The target was a DUF2188 domain-containing protein from a Candidatus Competibacteraceae bacterium. Its modelled binding site was mostly helical, formed by the N-terminal segment together with the C-terminal end of the sequence shown. The binder was a 115-residue nanobody (VHH).

Target sequence: MKTFEQQYPNLTAWIRMYDGWIAIGRDEMSHSLVRVLSPGGLVWESRKTYKSIDDALADADRAVAAEVATY

Starting nanobody: QVQLVESGGGLVQAGGSLRLSCAASGFTDRIHVMAWYRQAPGKEREWVAAIRTKDGDTKYADSVKGRFTISRDNAKNTVYLQMNSLKPEDTAVYYCYVLAGRSYWGQGTQVTVSA

Predicted structure:
């Protein structure tokens, strides 16, 4: 079984190097399954239906790489 | 073509030191983060240290703080891991990781620390 850090290295960099975090789960304020956040606000949120939470996290991992590329 | 070339691994006695290098070449996207991971036999790969290229900020896993230092040479796109006070528990294959538009992994370099 892979660790989170091994499976999602871009999310790891986001959390450890960019003061970022990830929210998983829907609530009254959010209808997306996964959100990528920074101190400046939301940078990405999921917009698909996923077969697993792992698939949603893989999508977030790719999204973080794309977000950081703009920096 | 993108290449990550790791070097500096080897056999060392406990208490000794090694310096790992990872030379990055062929990147067309800007490199944003460089990091080291390691994988010990029978264990999962774990994050060890990272450096952000924009400002040189560094972060370390608790197990290596005070013993390992990550640094880089901007002119050569090379990241280093200075490993001091090595313990048998540090025995692992060490992998270079680069974030530049997407993630990239090196092939790994073996570090073996004998008692």
């Amino acid at each position: 079984m892979k660790t989170f850090e091994q499976q999602y290295p871009n999310l790891t960099a986001w959390i450890r190097m960019y003061d970022g975090w990830i929210a998983i789960g829907r609530d009254e304020m959010s209808h997306s399954l996964v959100r990528v956040l920074s101190p400046g606000g939301l940078v990405w949120e999921s917009r698909k239906t996923y077969k697993s939470i792992d698939d949603a996290l893989a999508d977030a991992d790719r999204a973080v790489a794309a977000e950081v590329a703009t920096y | 073509q993108v290449q990550l070339v790791e070097s500096g691994g080897g056999l060392v006695q406990a208490g000794g030191s090694l310096r790992l290098s990872c030379a990055a070449s062929g990147f067309t996207d800007r490199i944003h983060v460089m990091a080291w991971y390691r994988q010990a036999p029978g264990k999962e790969r774990e994050w060890v240290a990272a450096i952000r290229t924009k400002d040189g900020d560094t972060k370390y896993a608790d197990s290596v703080k005070g013993r390992f230092t990550i640094s880089r040479d901007n002119a050569k796109n090379t990241v280093y891991l200075q490993m001091n006070s090595l313990k048998p528990e540090d025995t692992a294959v060490y992998y270079c990781y680069v974030l530049a538009g997407r993630s990239y992994w090196g092939q790994g370099t073996q570090v073996t620390v004998s008692a």

All structures and binding effects described here were predicted by computation, and none was measured. Numbering is sequential along each chain and follows no antibody scheme. Every mutation was made in the binder and compared with the baseline, meaning the best design up to that point.

In the starting model, the binder's CDR1 reached target V68, A69 and Y71 as well as A13, M17 and Y18, and CDR2 gathered around target M17. CDR3 met target P9, N10, A65 and V68, while framework residues lay along the target's N-terminal segment.

The first variant was R52->W in CDR2, where the arginine hydrogen-bonded to the backbone of target M17 and packed against M17 and Y18. With this mutation, binding was predicted to be far poorer. No reliable pose emerged, possibly because a rigid indole could not reproduce the reach and hydrogen bonding of arginine.

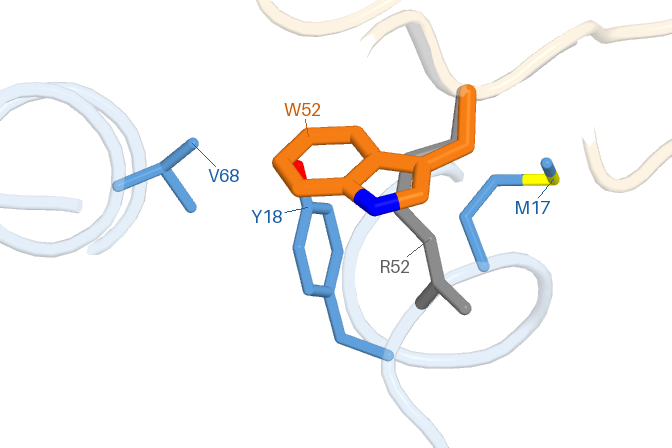
R52->W overlaid on the earlier design's pose, with the old side chain in gray, the new one in orange and target M17, Y18 and V68 in blue. Here and below, any dashes link polar atoms that lie close in one sampled model; the text follows the consensus of the predictions, so the two can differ.

R102->S replaced a CDR3 arginine that only grazed target A65. For this variant, computed affinity stayed about level, and the baseline was kept. Serine made no persistent contact with the target, suggesting that the long, charged side chain had contributed little.

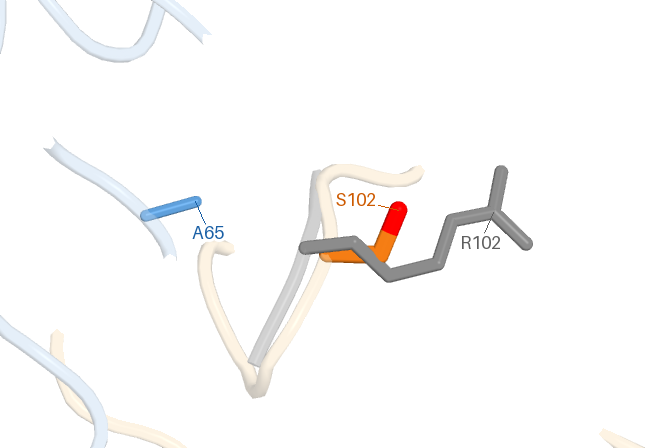
R102->S beside target A65.

S103->T added a methyl group to a CDR3 serine in marginal contact with target P9 and N10. Given this mutation, the nanobody was expected to bind much worse. It could not be placed with confidence. The serine's slight contacts did not explain this, although the position may have had little tolerance for extra bulk.

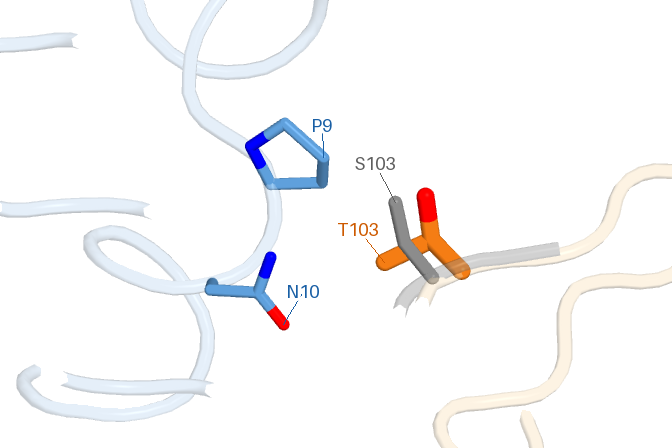
S103->T near target P9 and N10.

In CDR1, H32->W changed a histidine that hydrogen-bonded to the backbone of target V68 and rested against V68, A69 and Y71. Modelled binding was far poorer with the tryptophan. The complex had no well-defined arrangement, and the larger ring probably could not match the fit and hydrogen-bond geometry of the imidazole.

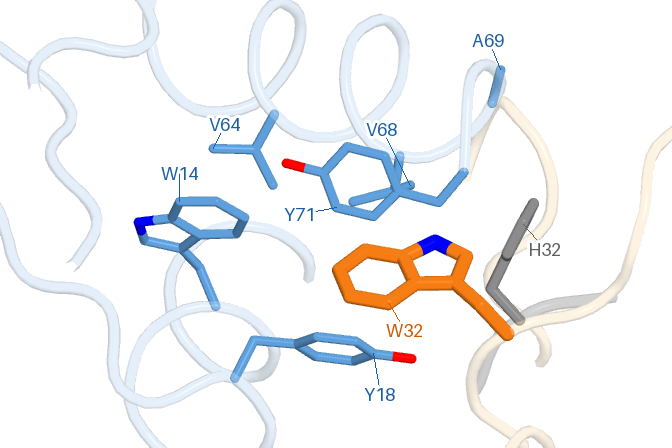
H32->W among target W14, Y18, V64, V68, A69 and Y71.

A50->P altered a small CDR2 residue packed against target M17. Predicted affinity fell sharply relative to the baseline, and no dependable pose was obtained. Proline lacks an amide hydrogen and restricts the backbone, so it may have distorted the strand leading into the loop.

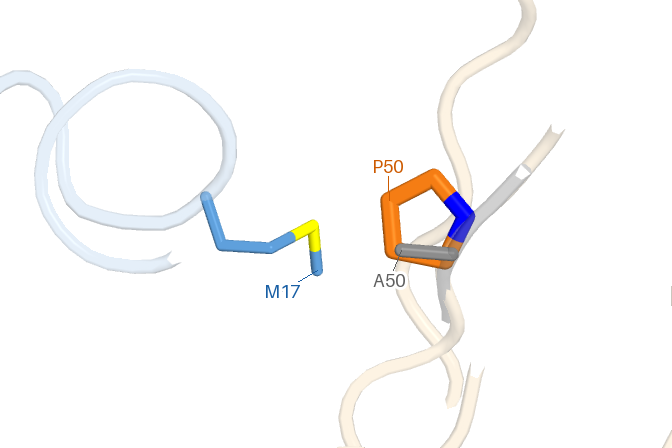
A50->P next to target M17.

R52->V put a short, branched residue in place of the arginine that bonded to the target's M17 backbone and lay against M17 and Y18. The resulting nanobody was predicted to bind much worse, and its position on the target was uncertain. Valine has no side-chain donor and little reach, so hydrophobic character alone appeared insufficient here.

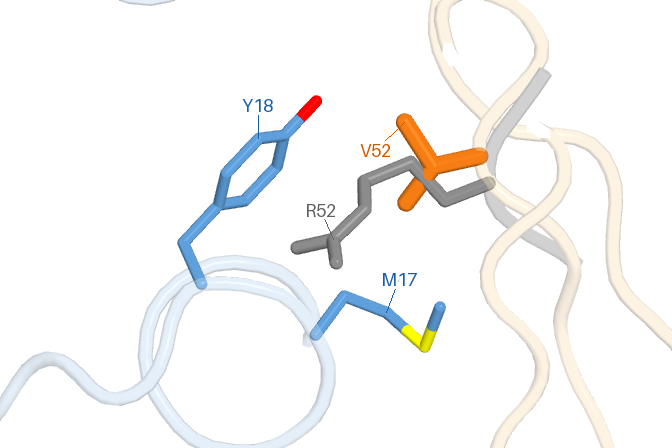
R52->V with target M17 and Y18.

K59->Q removed the charge from a CDR2 position where lysine packed against target M17. With glutamine there, binding was computed to be poorer. The packing on M17 survived, which suggested that the lysine's positive charge or greater length had been useful beyond that contact.

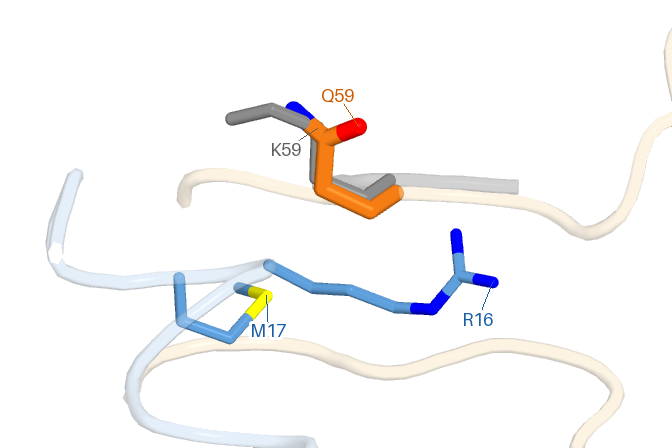
K59->Q beside target R16 and M17.

I51->P replaced a CDR2 isoleucine that only brushed target M17. Expected affinity dropped steeply for this variant, which had no trustworthy pose. This position usually points into the nanobody's own core, so the loss plausibly reflected weakened support for CDR2.

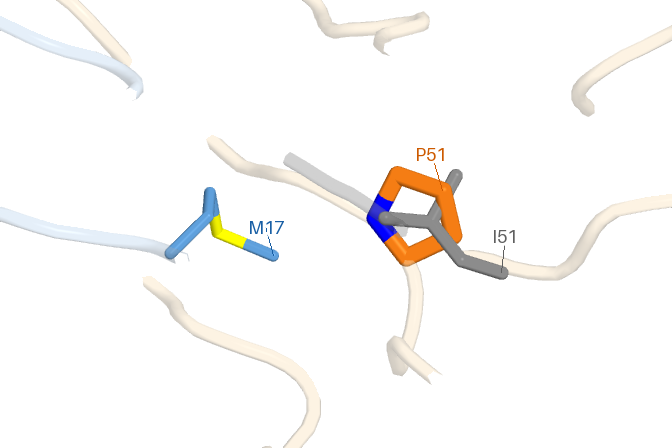
I51->P overlaid on the earlier design's pose, near target M17.

V33->A shortened a CDR1 side chain that sat against target A13, M17 and Y18. Given alanine, the nanobody was predicted to bind far worse. No confident placement was found, and removing two methyl groups probably left this hydrophobic patch underfilled.

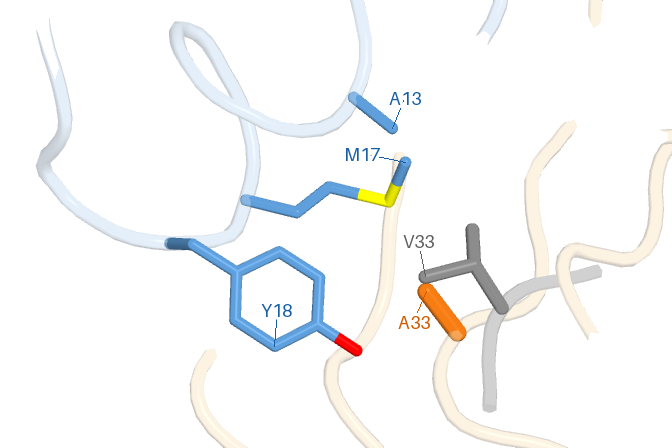
V33->A facing target A13, M17 and Y18.

H32->L exchanged the histidine that contacted target V68, A69 and Y71 and bonded to the V68 backbone. With leucine, binding was expected to be much poorer, and the pose was unresolved. Leucine is similar in size but cannot form that hydrogen bond. Together with the tryptophan result, this pointed to a need for a compact, polar ring.

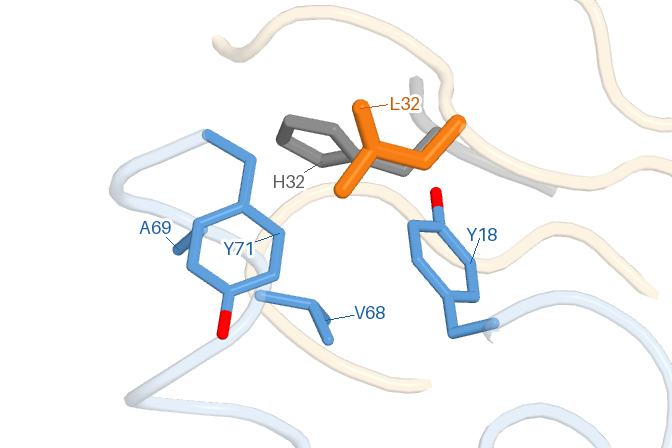
H32->L with target Y18, V68, A69 and Y71.

In CDR3, G101->P changed a glycine that lightly touched target A65, A66 and A69. Modelled affinity fell relative to the baseline. Proline packed against A69, but binder H32 lost its hydrogen bond to target V68 and its packing on Y71. A stiffer or bulkier CDR3 may have shifted the neighbouring CDR1.

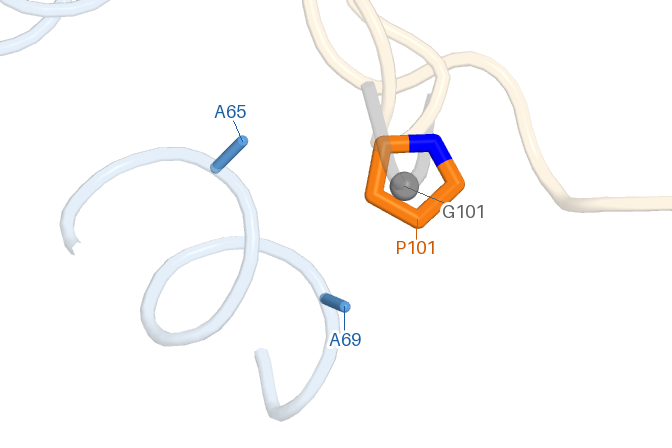
G101->P near target A65 and A69.

K59->R kept the positive charge of the lysine that packed against target M17. Given arginine, the nanobody was predicted to bind better, and this variant became the baseline. Binder R59 retained the M17 packing and added a hydrogen bond to the backbone of target R16 and a salt bridge with target D19. The longer side chain and its charged guanidinium group probably reached partners that neither lysine nor glutamine engaged well.

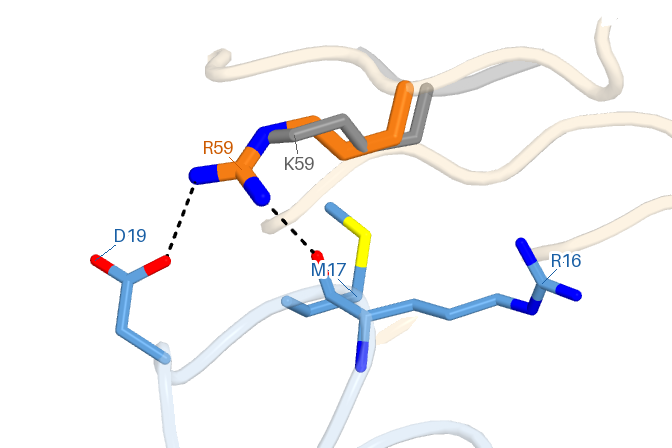
K59->R with target R16, M17 and D19.

On the baseline carrying R59, I51->Y enlarged the isoleucine that skimmed target M17. With this mutation, computed binding was far poorer. Tyrosine made equally little contact, while binder H32 lost its packing on target Y71, binder Y37 its hydrogen bond to the backbone of target E5, and binder L99 its packing on target N10. Such scattered losses suggested that a bulky residue within the fold had changed how the whole nanobody sat.

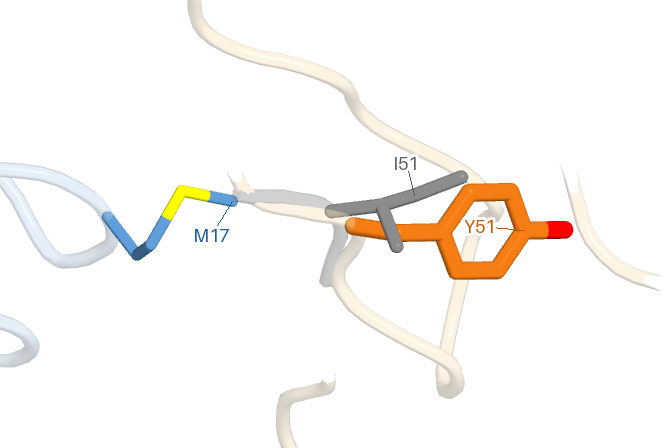
I51->Y near target M17.

D57->G removed a CDR2 side chain that scarcely met target M17. Predicted affinity fell far below that of the baseline. Contact at this position remained marginal, but in the framework, binder Y37 lost its hydrogen bond to the backbone of target E5, and binder E44 and W47 no longer packed against target M1 and E5, respectively. Glycine may have loosened CDR2 enough to disturb the adjoining surface.

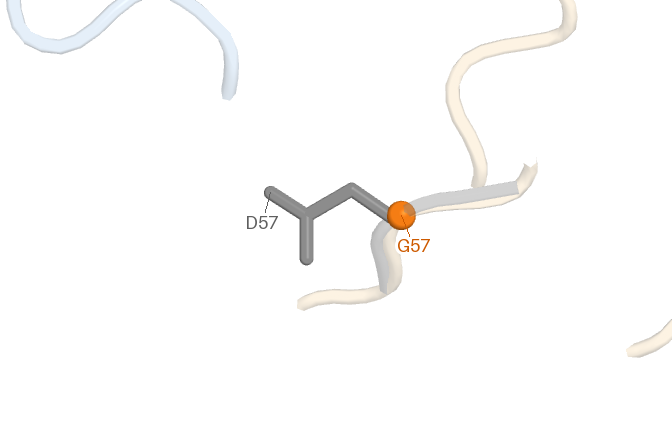
D57->G, with no target residue close enough to be drawn.

G101->L placed a large hydrophobic side chain on the glycine, which in this baseline grazed target A65 and A69. The mutated nanobody was expected to bind worse. Leucine only brushed target A65, A66 and A69, although binder S103 gained a hydrogen bond to target N10. These contacts did not explain the decline, but the proline and leucine results were both consistent with a loop that relied on glycine's small size or backbone freedom.

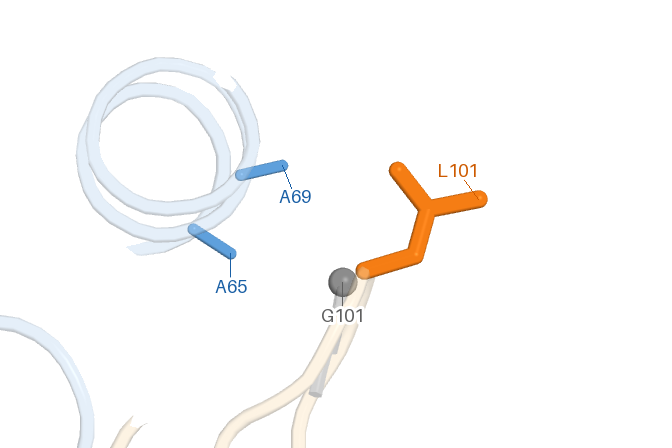
G101->L beside target A65 and A69.

D57->L substituted a nonpolar residue of similar shape for the aspartate at the edge of target M17. With leucine, binding was predicted to be better, and the mutation joined K59->R in the baseline. Leucine still scarcely touched M17. Binder V33 lost its packing on that residue, and binder R59 lost its hydrogen bond to target R16 and its salt bridge with target D19, so the contacts did not account for the gain. Because glycine had also removed the charge, any benefit probably depended on keeping a substantial side chain.

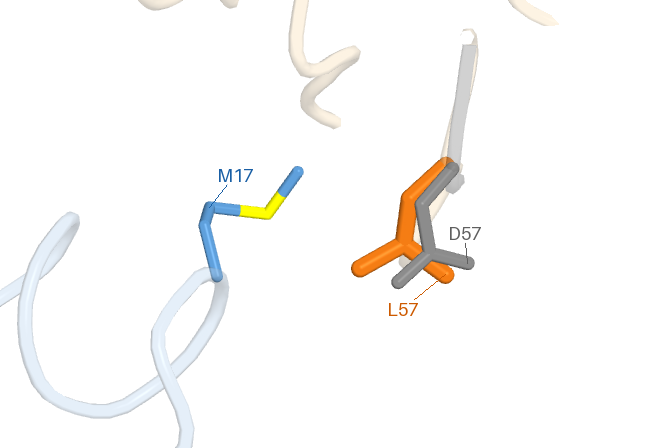
D57->L near target M17.

On the baseline carrying both mutations, S103->R lengthened the serine that lay at the fringe of target P9 and N10. Computed affinity fell sharply. Arginine hydrogen-bonded to the backbone of target Q7, packed against P9 and formed a salt bridge with D61. However, binder H32 lost its bond to target V68 and its packing on Y71, and binder V33 came away from target A13. The new interactions apparently came at the expense of more valuable ones in CDR1.

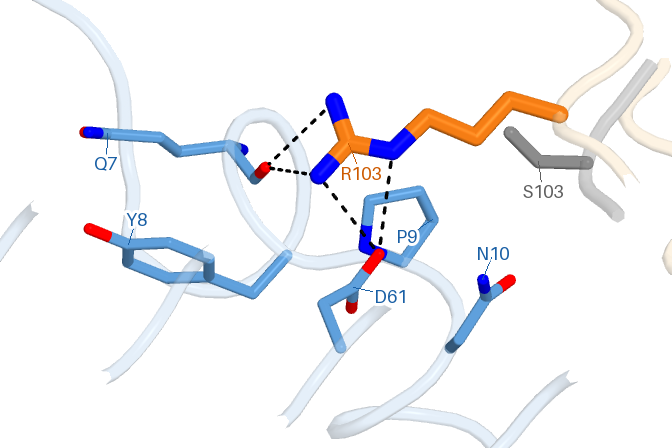
S103->R among target Q7, Y8, P9, N10 and D61.

S103->N introduced an amide at the same serine, which made only glancing contact with target P9 and N10. Given asparagine, the nanobody was predicted to bind much worse. The new residue hydrogen-bonded to the backbone of target Q6 and packed against P9. Elsewhere, binder V33 regained packing on target M17, binder Y37 gained a hydrogen bond to target E5, and binder R59 recovered its salt bridge with target D19. Binder H32, however, lost its bond to target V68 and its packing on A69 and Y71. A larger residue at position 103 again seemed to pull CDR1 away from the target's C-terminus.

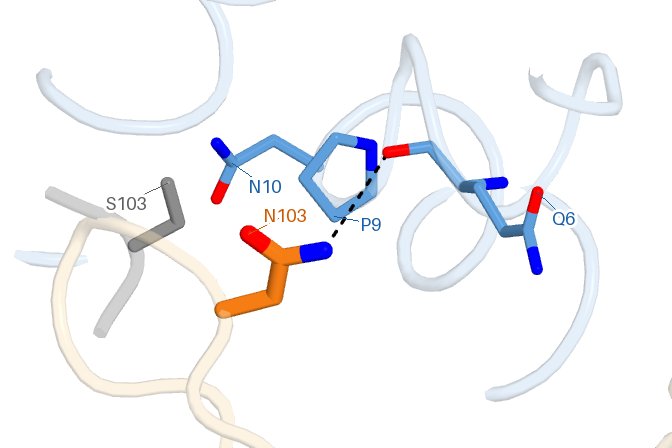
S103->N with target Q6, P9 and N10.

R52->Q replaced the arginine that, in this baseline, hydrogen-bonded to the backbone of target M17 and packed against Y18. With glutamine, modelled binding was far poorer, and no reliable pose was found. Aromatic, aliphatic and neutral polar replacements had all fared badly, implying that the position depended on arginine's combination of length, charge and hydrogen-bond donors.

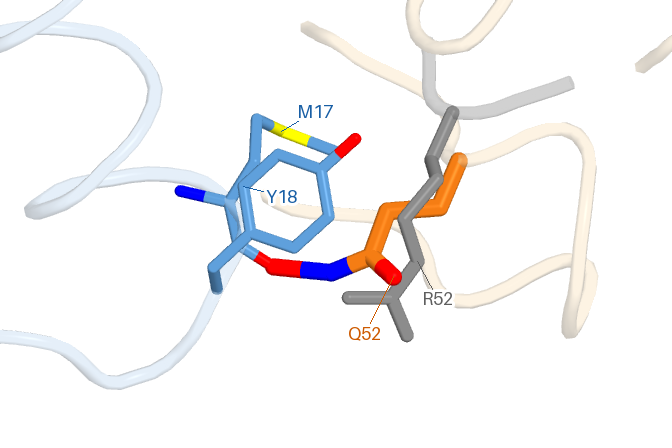
R52->Q beside target M17 and Y18.

The best design overall was D57->L + K59->R. It was predicted to bind far better than the starting nanobody, and its interface was modelled with confidence.

Final nanobody: QVQLVESGGGLVQAGGSLRLSCAASGFTDRIHVMAWYRQAPGKEREWVAAIRTKDGLTRYADSVKGRFTISRDNAKNTVYLQMNSLKPEDTAVYYCYVLAGRSYWGQGTQVTVSA

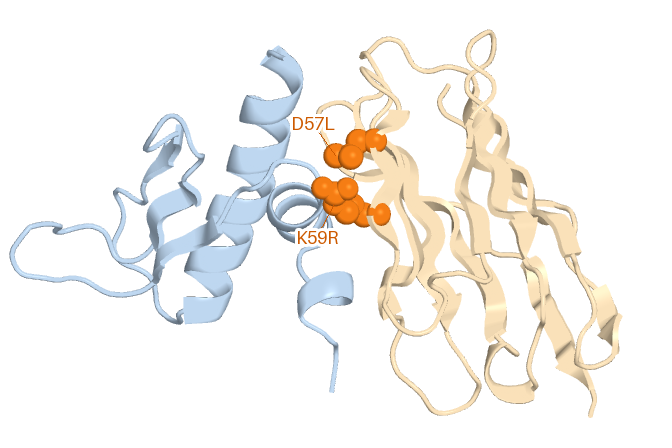
The whole final complex, with the target in pale blue, the binder in pale orange and the side chains of D57->L + K59->R as orange spheres.

Taken together, the predictions favored a binder that held three parts of this target at once. At the target's C-terminal end, they favored the compact, polar ring of binder H32, bonded to the backbone of target V68 and packed against V68, A69 and Y71. Nearby, binder R30 bonded to the backbone of target Y71, and binder L99 spanned target N10, A65 and V68. Around target M17 and Y18, the preferred binder residues were a branched hydrophobic valine at 33, a small alanine at 50 and arginines at 52 and 59, supported by isoleucine at 51 and leucine at 57. Along the target's N-terminal segment, binder Y37, R45 and Y97 supplied hydrogen bonds and binder E44, W47 and W105 supplied packing. These six positions, like R30 and L99, were not varied, so their importance rested on the modelled contacts alone.

The predictions disfavored replacing binder H32 or R52, trimming V33, neutralizing position 59, placing proline at 50 or 51, tyrosine at 51 or glycine at 57, and enlarging G101 or S103. Binder position 102, by contrast, tolerated serine. Light contact with the target did not mean that a position was free to change, and added contacts did not improve predicted binding in any variant where binder H32 lost its hold on the target's C-terminus.